The target was a group II intron maturase-specific domain-containing protein from Pseudomonadota, possibly a single domain of the full protein.

Target sequence: MRVVTTIPRDKARNFAASLTAKLSGNYSESKIDMVESINRKLKGWAAFYQFVDYKAKVFSYIDGVVFWKLAHWLGHKYRSRLKPLMRHWFKAPASGQSKTWVLYGKTNLGLFSGAILYRLVGHGKKRFRWRLPEGNPYLRTDGHNGNPPF

Starting minibinder, 94 residues: GDDDDGLSKKEFKKILRIYRKYKPKIEEGIANGMSKDEVIESVLDAADNDEESSDILMMMLLAGMMMDDDEDDDPYNFRRSLDQLADAFEWLLQ

Folding the sequences together gives this model.
Amino acid sequence: MRVVTTIPRDKARNFAASLTAKLSGNYSESKIDMVESINRKLKGWAAFYQFVDYKAKVFSYIDGVVFWKLAHWLGHKYRSRLKPLMRHWFKAPASGQSKTWVLYGKTNLGLFSGAILYRLVGHGKKRFRWRLPEGNPYLRTDGHNGNPPF
Amino acid sequence: GDDDDGLSKKEFKKILRIYRKYKPKIEEGIANGMSKDEVIESVLDAADNDEESSDILMMMLLAGMMMDDDEDDDPYNFRRSLDQLADAFEWLLQ
């Protein structure tokens, strides 16, 4: 008989709050650095709980809260409603991949870069591959690693 | 803050209420053979004259789209992803 493990609700709630604490302000911070900070925490948390039996519900919860708070943060930062934001930045990172936030812009240090919001629910399912510089948001070849007009 | 850093219980309850209100429209679209994108547009059109519900519903649908492992444009998998997200939100309310 194998011990079945779960993630406690209060741990999930506390992690979601920790992830999104900066998204209640800090609107001058680079969206690139913001997403990278969130991604580091998501990936670490996914690795810590990777062998838990009943993680899908918690992963869905965390992803949902992060999606919601990031969308509102971007809306406030750029004074935009959701629909224009998603048209610009809610897309598949590569053909055949699930949509997520794919952002381009300057880092806090002023460098042009990109960031793809990590999906906990996609942990262990790797369909996305960087094949060519054109398909990699961090390695743009069009002369600009820049922000969209928005 | 109590819920400044996440979503409050009040916010989750509102999201779930609005999702349940429009879930039959999602199911109707699937039964009529609509693609995932067609279902999304149909449901958002149905909510167009309720601006707050429309924004919350769009957020829910996009979050579900992000959670769908989108190898195919399969509306049944999309509905399942939305139901899983809603179940997760309800579980956290308890």

The site was mostly helical. It included the target's aromatic Y61, F67 and W68, a nonpolar group formed by L82, M86 and F90, and basic residues such as R9, R13, K99 and R119. The binder met it mainly through helices 3 and 4, with additional contacts from helix 1 and loops. All structures and binding outcomes here were computed, and none has been tested experimentally.

## Trial 1: D5W/F12W

The D5W/F12W variant was predicted to bind far less strongly than the starting design. The binder's loop residue D5 had rested against target A17 and A21, its backbone hydrogen-bonded to T20; W5 found no stable partner. In helix 1, W12 kept target V65 but lost Y61. Tryptophan may have been too bulky at either position.

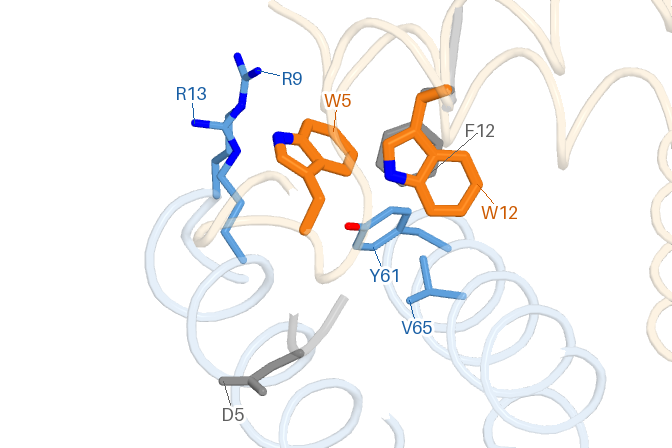
D5W/F12W near target R9, R13, Y61 and V65, with the old binder laid onto the new pose, old side chains gray, new ones orange and target residues blue. In every panel, a dashed line is a polar contact in that particular model; the text follows the consensus of the predictions, so the two can differ.

## Trial 2: I56V/L62V

The I56V/L62V variant was expected to bind less strongly than the starting design. Both mutations shortened side chains in helix 3. V56 still met target W68, while V62 kept target F67, M86 and F90 but no longer reached L82. The smaller residues perhaps covered this nonpolar surface less fully.

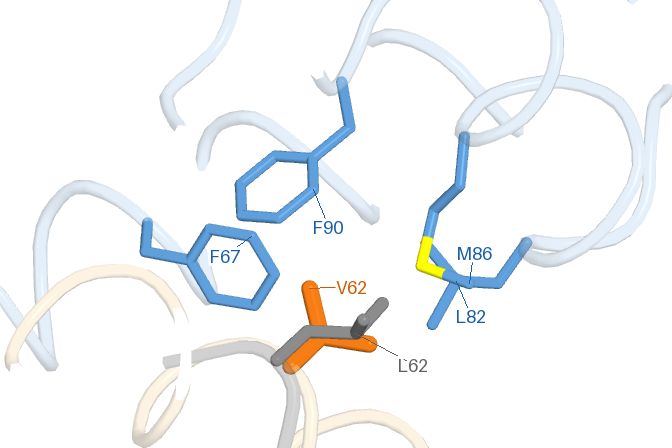
L62V beside target F67, L82, M86 and F90.

## Trial 3: L62A/M66V

For L62A/M66V, the predicted effect on binding was unfavorable. Like valine, alanine at binder position 62 fell short of target L82. A helical turn away, V66 retained target F67, F90 and R119 but gave up D63, K99 and T100. Lost reach was again a plausible cause, although valine also suits helices less well than methionine.

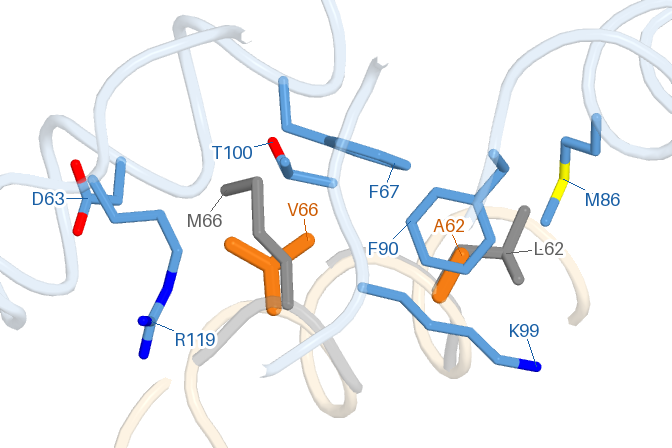
L62A/M66V among target D63, F67, M86, F90, K99, T100 and R119.

## Trial 4: M58Q/L62W

According to the prediction, M58Q/L62W made the binder neither clearly better nor worse at holding the target, and it was not kept. In helix 3, Q58 only grazed target L82 and K83, where methionine had packed. W62 held target F67 and M86 but lost L82 and F90. These thinner contacts did not explain the level outcome.

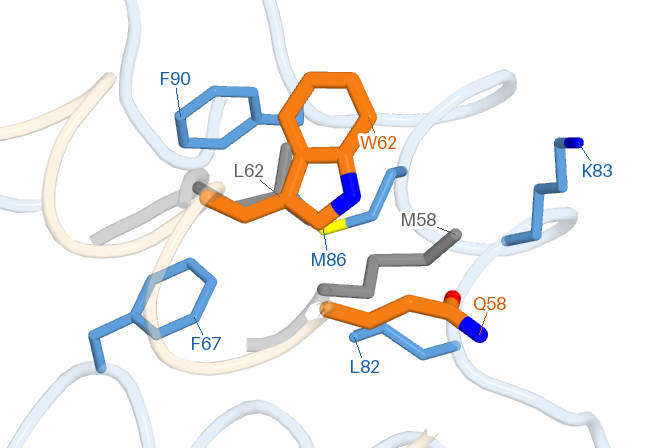
M58Q/L62W with target F67, L82, K83, M86 and F90.

## Trial 5: M67R/F89W

The binder with M67R/F89W was predicted to underperform the starting design by a wide margin. In helix 3, M67 had lain against target S60, D63 and V121; arginine exchanged that packing for a hydrogen bond to S60. In helix 4, W89 kept target Y61 and G64, but its binder neighbor A88 lost Y61. Either the new charge or the larger ring could have been responsible.

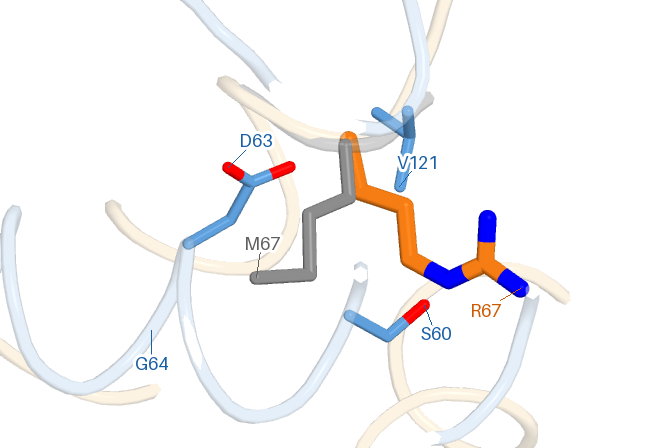
M67R near target S60, D63, G64 and V121.

## Trial 6: Q84N/L85S

When Q84N/L85S was assessed, its computed binding was far weaker than the starting design's. In helix 4, Q84 had hydrogen-bonded to target S60, while L85 only brushed target S60 and G64. The variant could not be placed reliably on the target, so its contacts were unknown. Asparagine and serine both favor helices less than the residues they replaced, and may have unsettled the binder's fold.

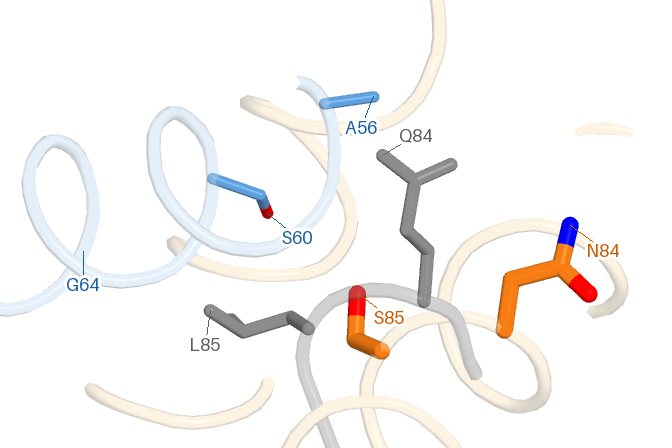
Q84N/L85S with target A56, S60 and G64.

## Trial 7: F12Y/I56E

The F12Y/I56E variant was expected to bind more strongly than the starting design, and became the best design so far. Binder E56 replaced nonpolar contact with a hydrogen bond to target W68, whose ring NH can donate to a carboxylate. Y12 eased away from target Y61 and V65, while binder D5 gained contact with target A16 and Y61, hydrogen-bonding to the latter. The new polar interactions may have helped, but neither mutation was tested alone.

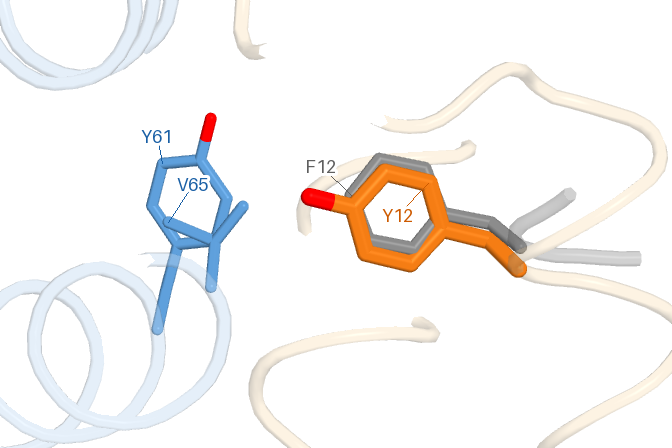
F12Y beside target Y61 and V65.

## Trial 8: L62Y/L92I

The modeled effect of L62Y/L92I on binding was favorable, and both mutations were carried forward. Binder Y62 met target F67, M86 and F90, just as leucine did in the preceding design, but offered a ring to those aromatic and sulfur-containing neighbors. In helix 4, I92 kept target Y61 and packed against R9 and R13, whose side chains have nonpolar stems. A closer fit at either position could account for the gain.

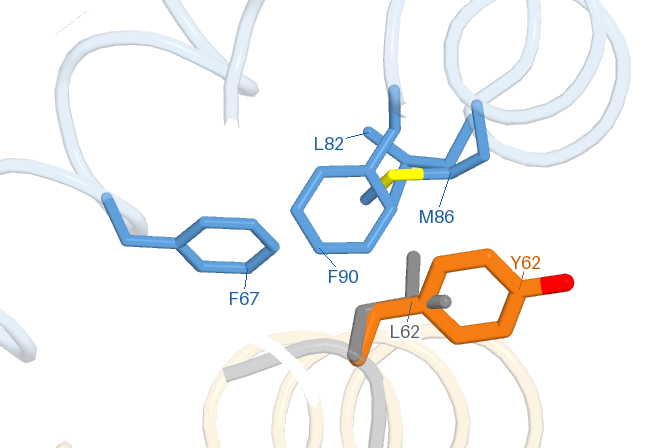
L62Y among target F67, L82, M86 and F90.

## Trial 9: M66S/F89R

By the prediction, M66S/F89R made the binder far worse at holding the target than the best design so far. Binder S66 gained a hydrogen bond to the backbone of target K99 but lost methionine's packing against D63, K99, T100 and R119. Binder F89 had covered target Y61, G64 and W68; arginine merely skimmed the last two. Polar replacements seemed to compensate poorly for the hydrophobic surface removed.

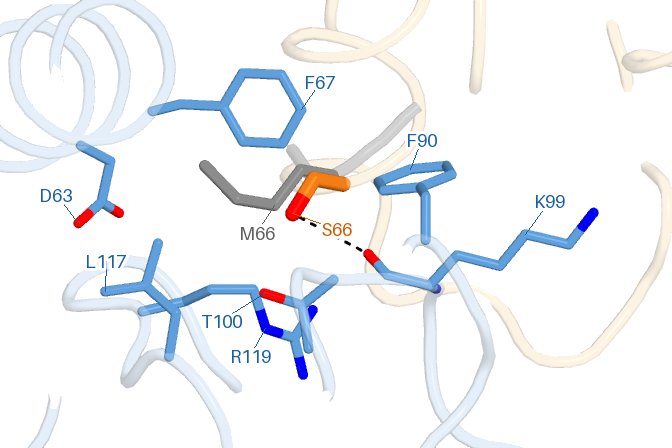
M66S with target D63, F67, F90, K99, T100 and R119.

## Trial 10: L7Y/I92T

The binder with L7Y/I92T roughly matched the best design so far in predicted binding and was not adopted. Loop residue L7 had touched only target W68; tyrosine added V65, K69 and H72, hydrogen-bonding to H72 and the backbone of W68 and K69. Meanwhile, binder T92 lost packing against target R9 and R13. Gains in one region may have canceled losses in the other.

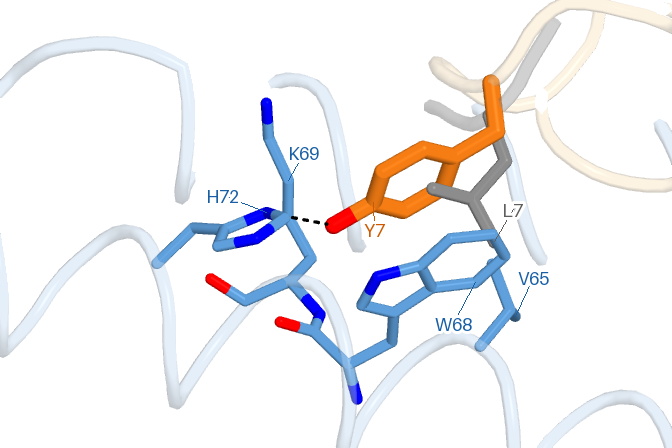
L7Y beside target V65, W68, K69 and H72.

## Trial 11: D5N/M67R

Assessed against the best design so far, D5N/M67R was predicted to bind far less strongly. Binder N5 lost target A16, T20 and V65, instead meeting R13 and making a backbone hydrogen bond with Y61. Binder R67 kept only target V121. This second large setback involving M67R cast suspicion on the arginine, although another mutation accompanied it each time.

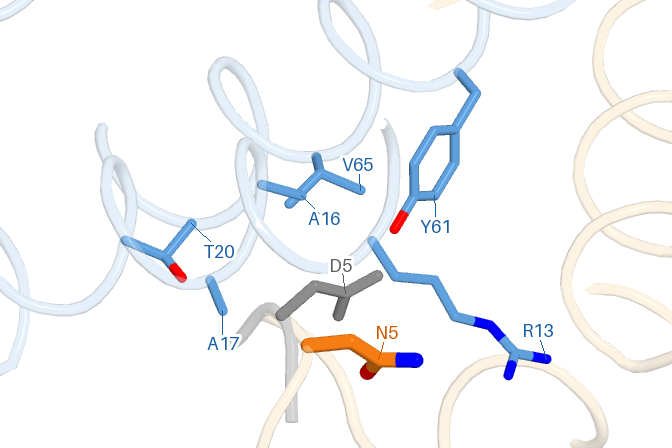
D5N near target R13, A16, T20, Y61 and V65.

## Trial 12: D5G/E56I

The D5G/E56I variant was expected to bind about as strongly as the best design so far, which stayed in place. Binder G5 made only glancing contacts, but neighboring G6 took over the backbone hydrogen bond to target T20. Binder I56 returned to packing against target W68. The loop apparently could adjust to a missing side chain, and W68 seemed to accept either kind of partner.

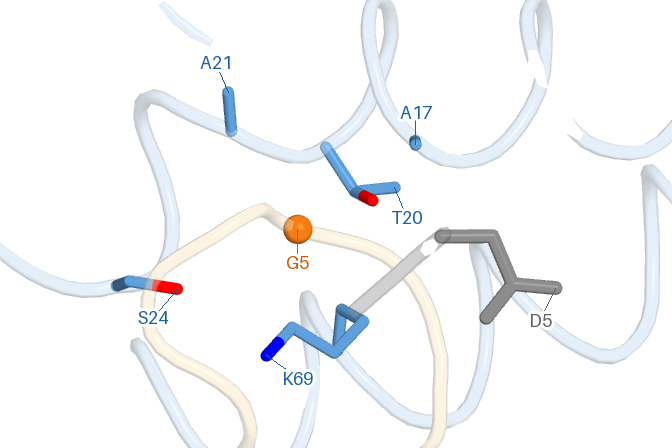
D5G near target A17, T20, A21, S24 and K69, with the old binder laid onto the new pose.

## Trial 13: I15Y/M58F

For I15Y/M58F, the computed effect on binding was unfavorable. In helix 1, Y15 still met target W68, while binder F58 kept target K83 but lost L82. Binder D5 also lost target A16 and Y61, though binder Y12 picked up Y61. The rigid rings may have fitted less comfortably than the aliphatic side chains they replaced.

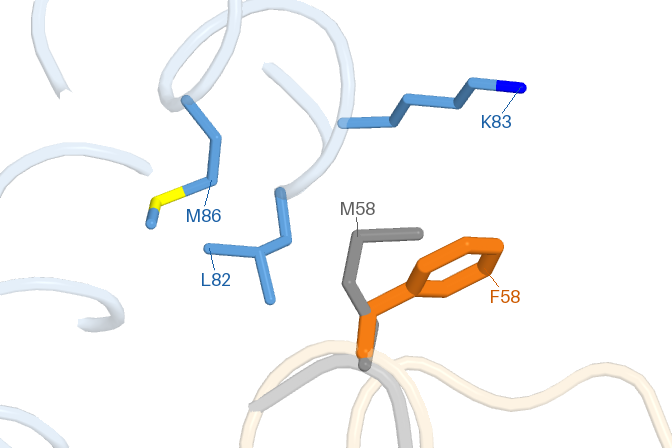
M58F beside target L82, K83 and M86.

## Trial 14: Y62M/D69E

According to the prediction, Y62M/D69E left the binder about as good at holding the target, and it was not retained. Binder M62 added target L82 and W101 to tyrosine's partners. In the following loop, E69 gave up aspartate's salt bridges to target R119 and K125, instead touching V121 and hydrogen-bonding to the G122 backbone. Broader packing may have offset the lost charge pairing.

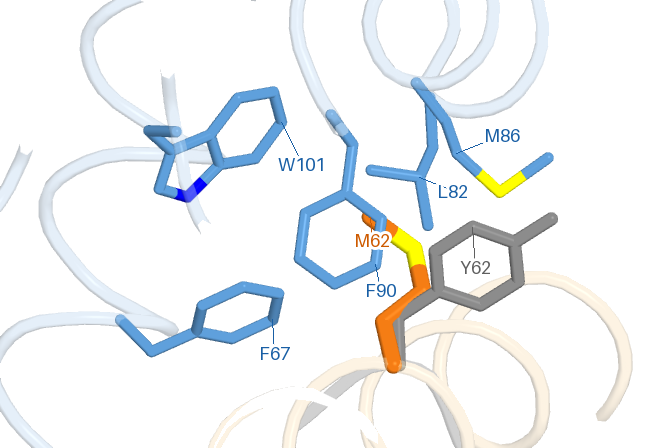
Y62M among target F67, L82, M86, F90 and W101.

## Trial 15: E56T/M59L

The binder with E56T/M59L was predicted to outbind the best design so far, and replaced it. In helix 3, T56 rested against target W68 where glutamate had made a hydrogen bond. Binder L59 kept target F67, W68 and L82 while exchanging A71 for H72. Leucine has less flexibility to lose on binding than methionine, which may have helped, but the two mutations' contributions could not be separated.

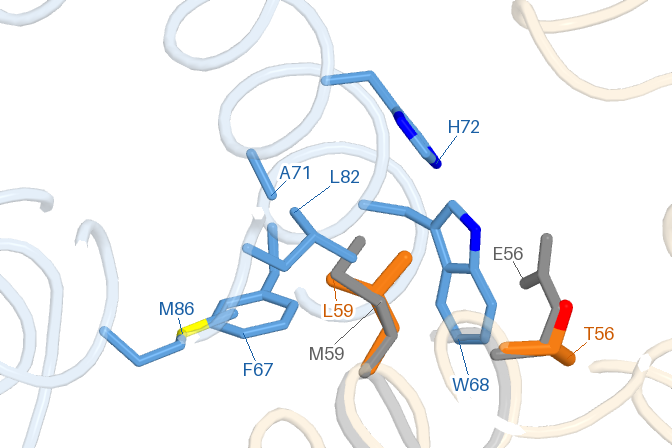
E56T/M59L with target F67, W68, A71, H72 and L82.

## Trial 16: M58L/Y62K

On assessment, M58L/Y62K had about the same predicted affinity as the best design so far and was set aside. Binder L58 kept target L82 and K83 and added M86. Binder K62 met target F67, M86 and F90 as tyrosine had. Lysine's long hydrocarbon stem probably supplied the nonpolar surface, suggesting that a ring was not essential here.

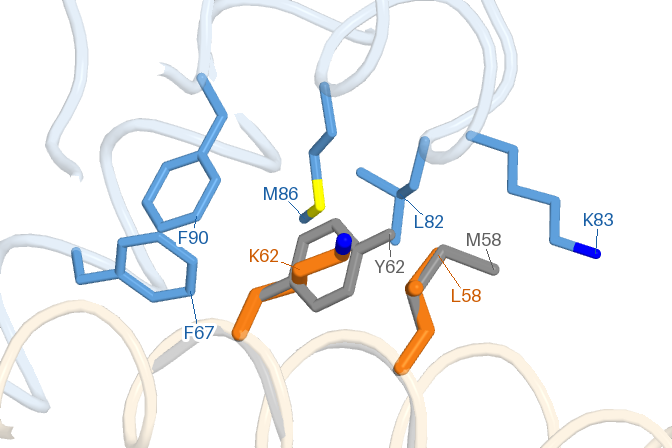
M58L/Y62K near target F67, L82, K83, M86 and F90.

## Trial 17: W91Y/Q94E

The W91Y/Q94E variant was expected to bind about as strongly as the best design so far and was not carried forward. In helix 4, the smaller Y91 kept target R9 and K57 but lost A12 and V58. The backbone hydrogen bond to target R9 passed from binder position 91 to the terminal E94, perhaps helping to preserve the fit.

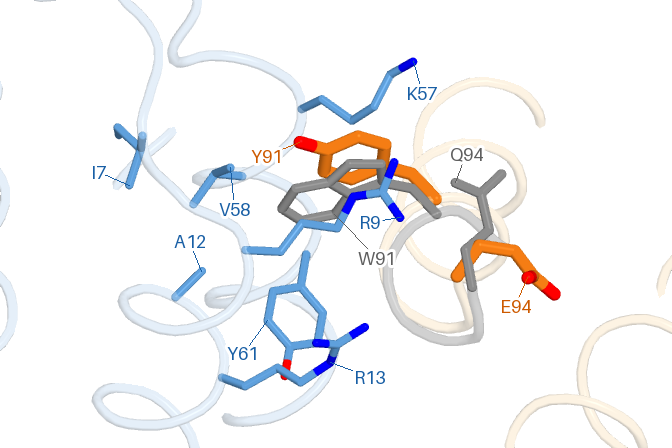
W91Y/Q94E with target R9, A12, R13, K57 and V58.

## Trial 18: L7F/E71W

L7F/E71W had no clear effect on predicted binding, so the best design so far stood. Binder F7 added target V65 and K69 alongside W68, while loop residue W71 left target G96 for R127 and F128. Binder Y12 lost target V65. The extra contacts may have been worth little because ordering a flexible loop carries its own cost.

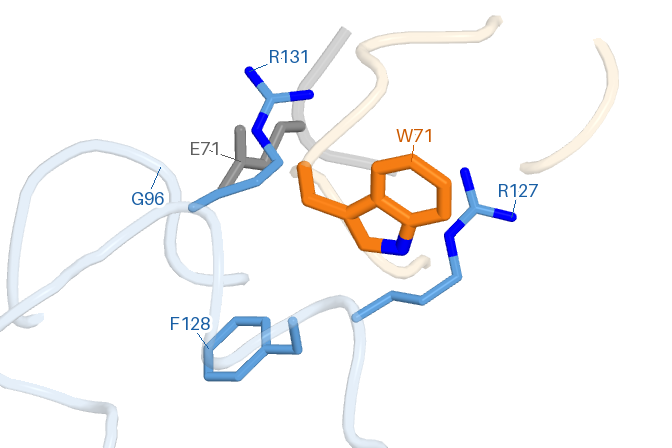
E71W near target G96, R127, F128 and R131.

## The resulting design

The overall best came from trial 15. It carried F12Y/I56T/M59L/L62Y/L92I relative to the start and was predicted to bind far more strongly, with a confidently modeled interface.

Final sequence: GDDDDGLSKKEYKKILRIYRKYKPKIEEGIANGMSKDEVIESVLDAADNDEESSDTLMLMLYAGMMMDDDEDDDPYNFRRSLDQLADAFEWILQ

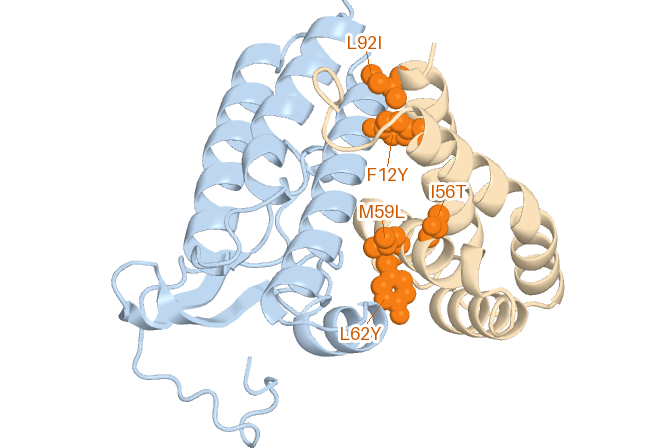
The final complex, with the target pale blue, the binder pale orange and side chains that differ from the start as orange spheres.

The predictions favored a largely hydrophobic face on binder helix 3: leucine at 59 against target F67, W68, H72 and L82, methionine at 66 reaching target F67, F90 and R119, and methionine at 67 against target S60, D63 and V121. Binder position 62 seemed to need a sizable side chain for target F67, M86 and F90; tyrosine was retained, while variants with methionine, lysine or tryptophan held level. Position 56, facing target W68, ended as threonine but also accepted isoleucine and glutamate.

On helix 4, the favored design had phenylalanine at 89 over target Y61, G64 and W68, an aromatic residue at 91 beside target R9 and K57, and isoleucine at 92 against target R9, R13 and Y61. Binder D69 supplied an acidic partner for target R119 and K125.

Because mutations came in pairs, these preferences remain inferences. The predictions argued against small side chains at binder positions 62 and 66, arginine at 67, arginine or tryptophan at 89, added bulk at 5 and 12 or at 15 and 58 together, and weak helix formers at 84 and 85.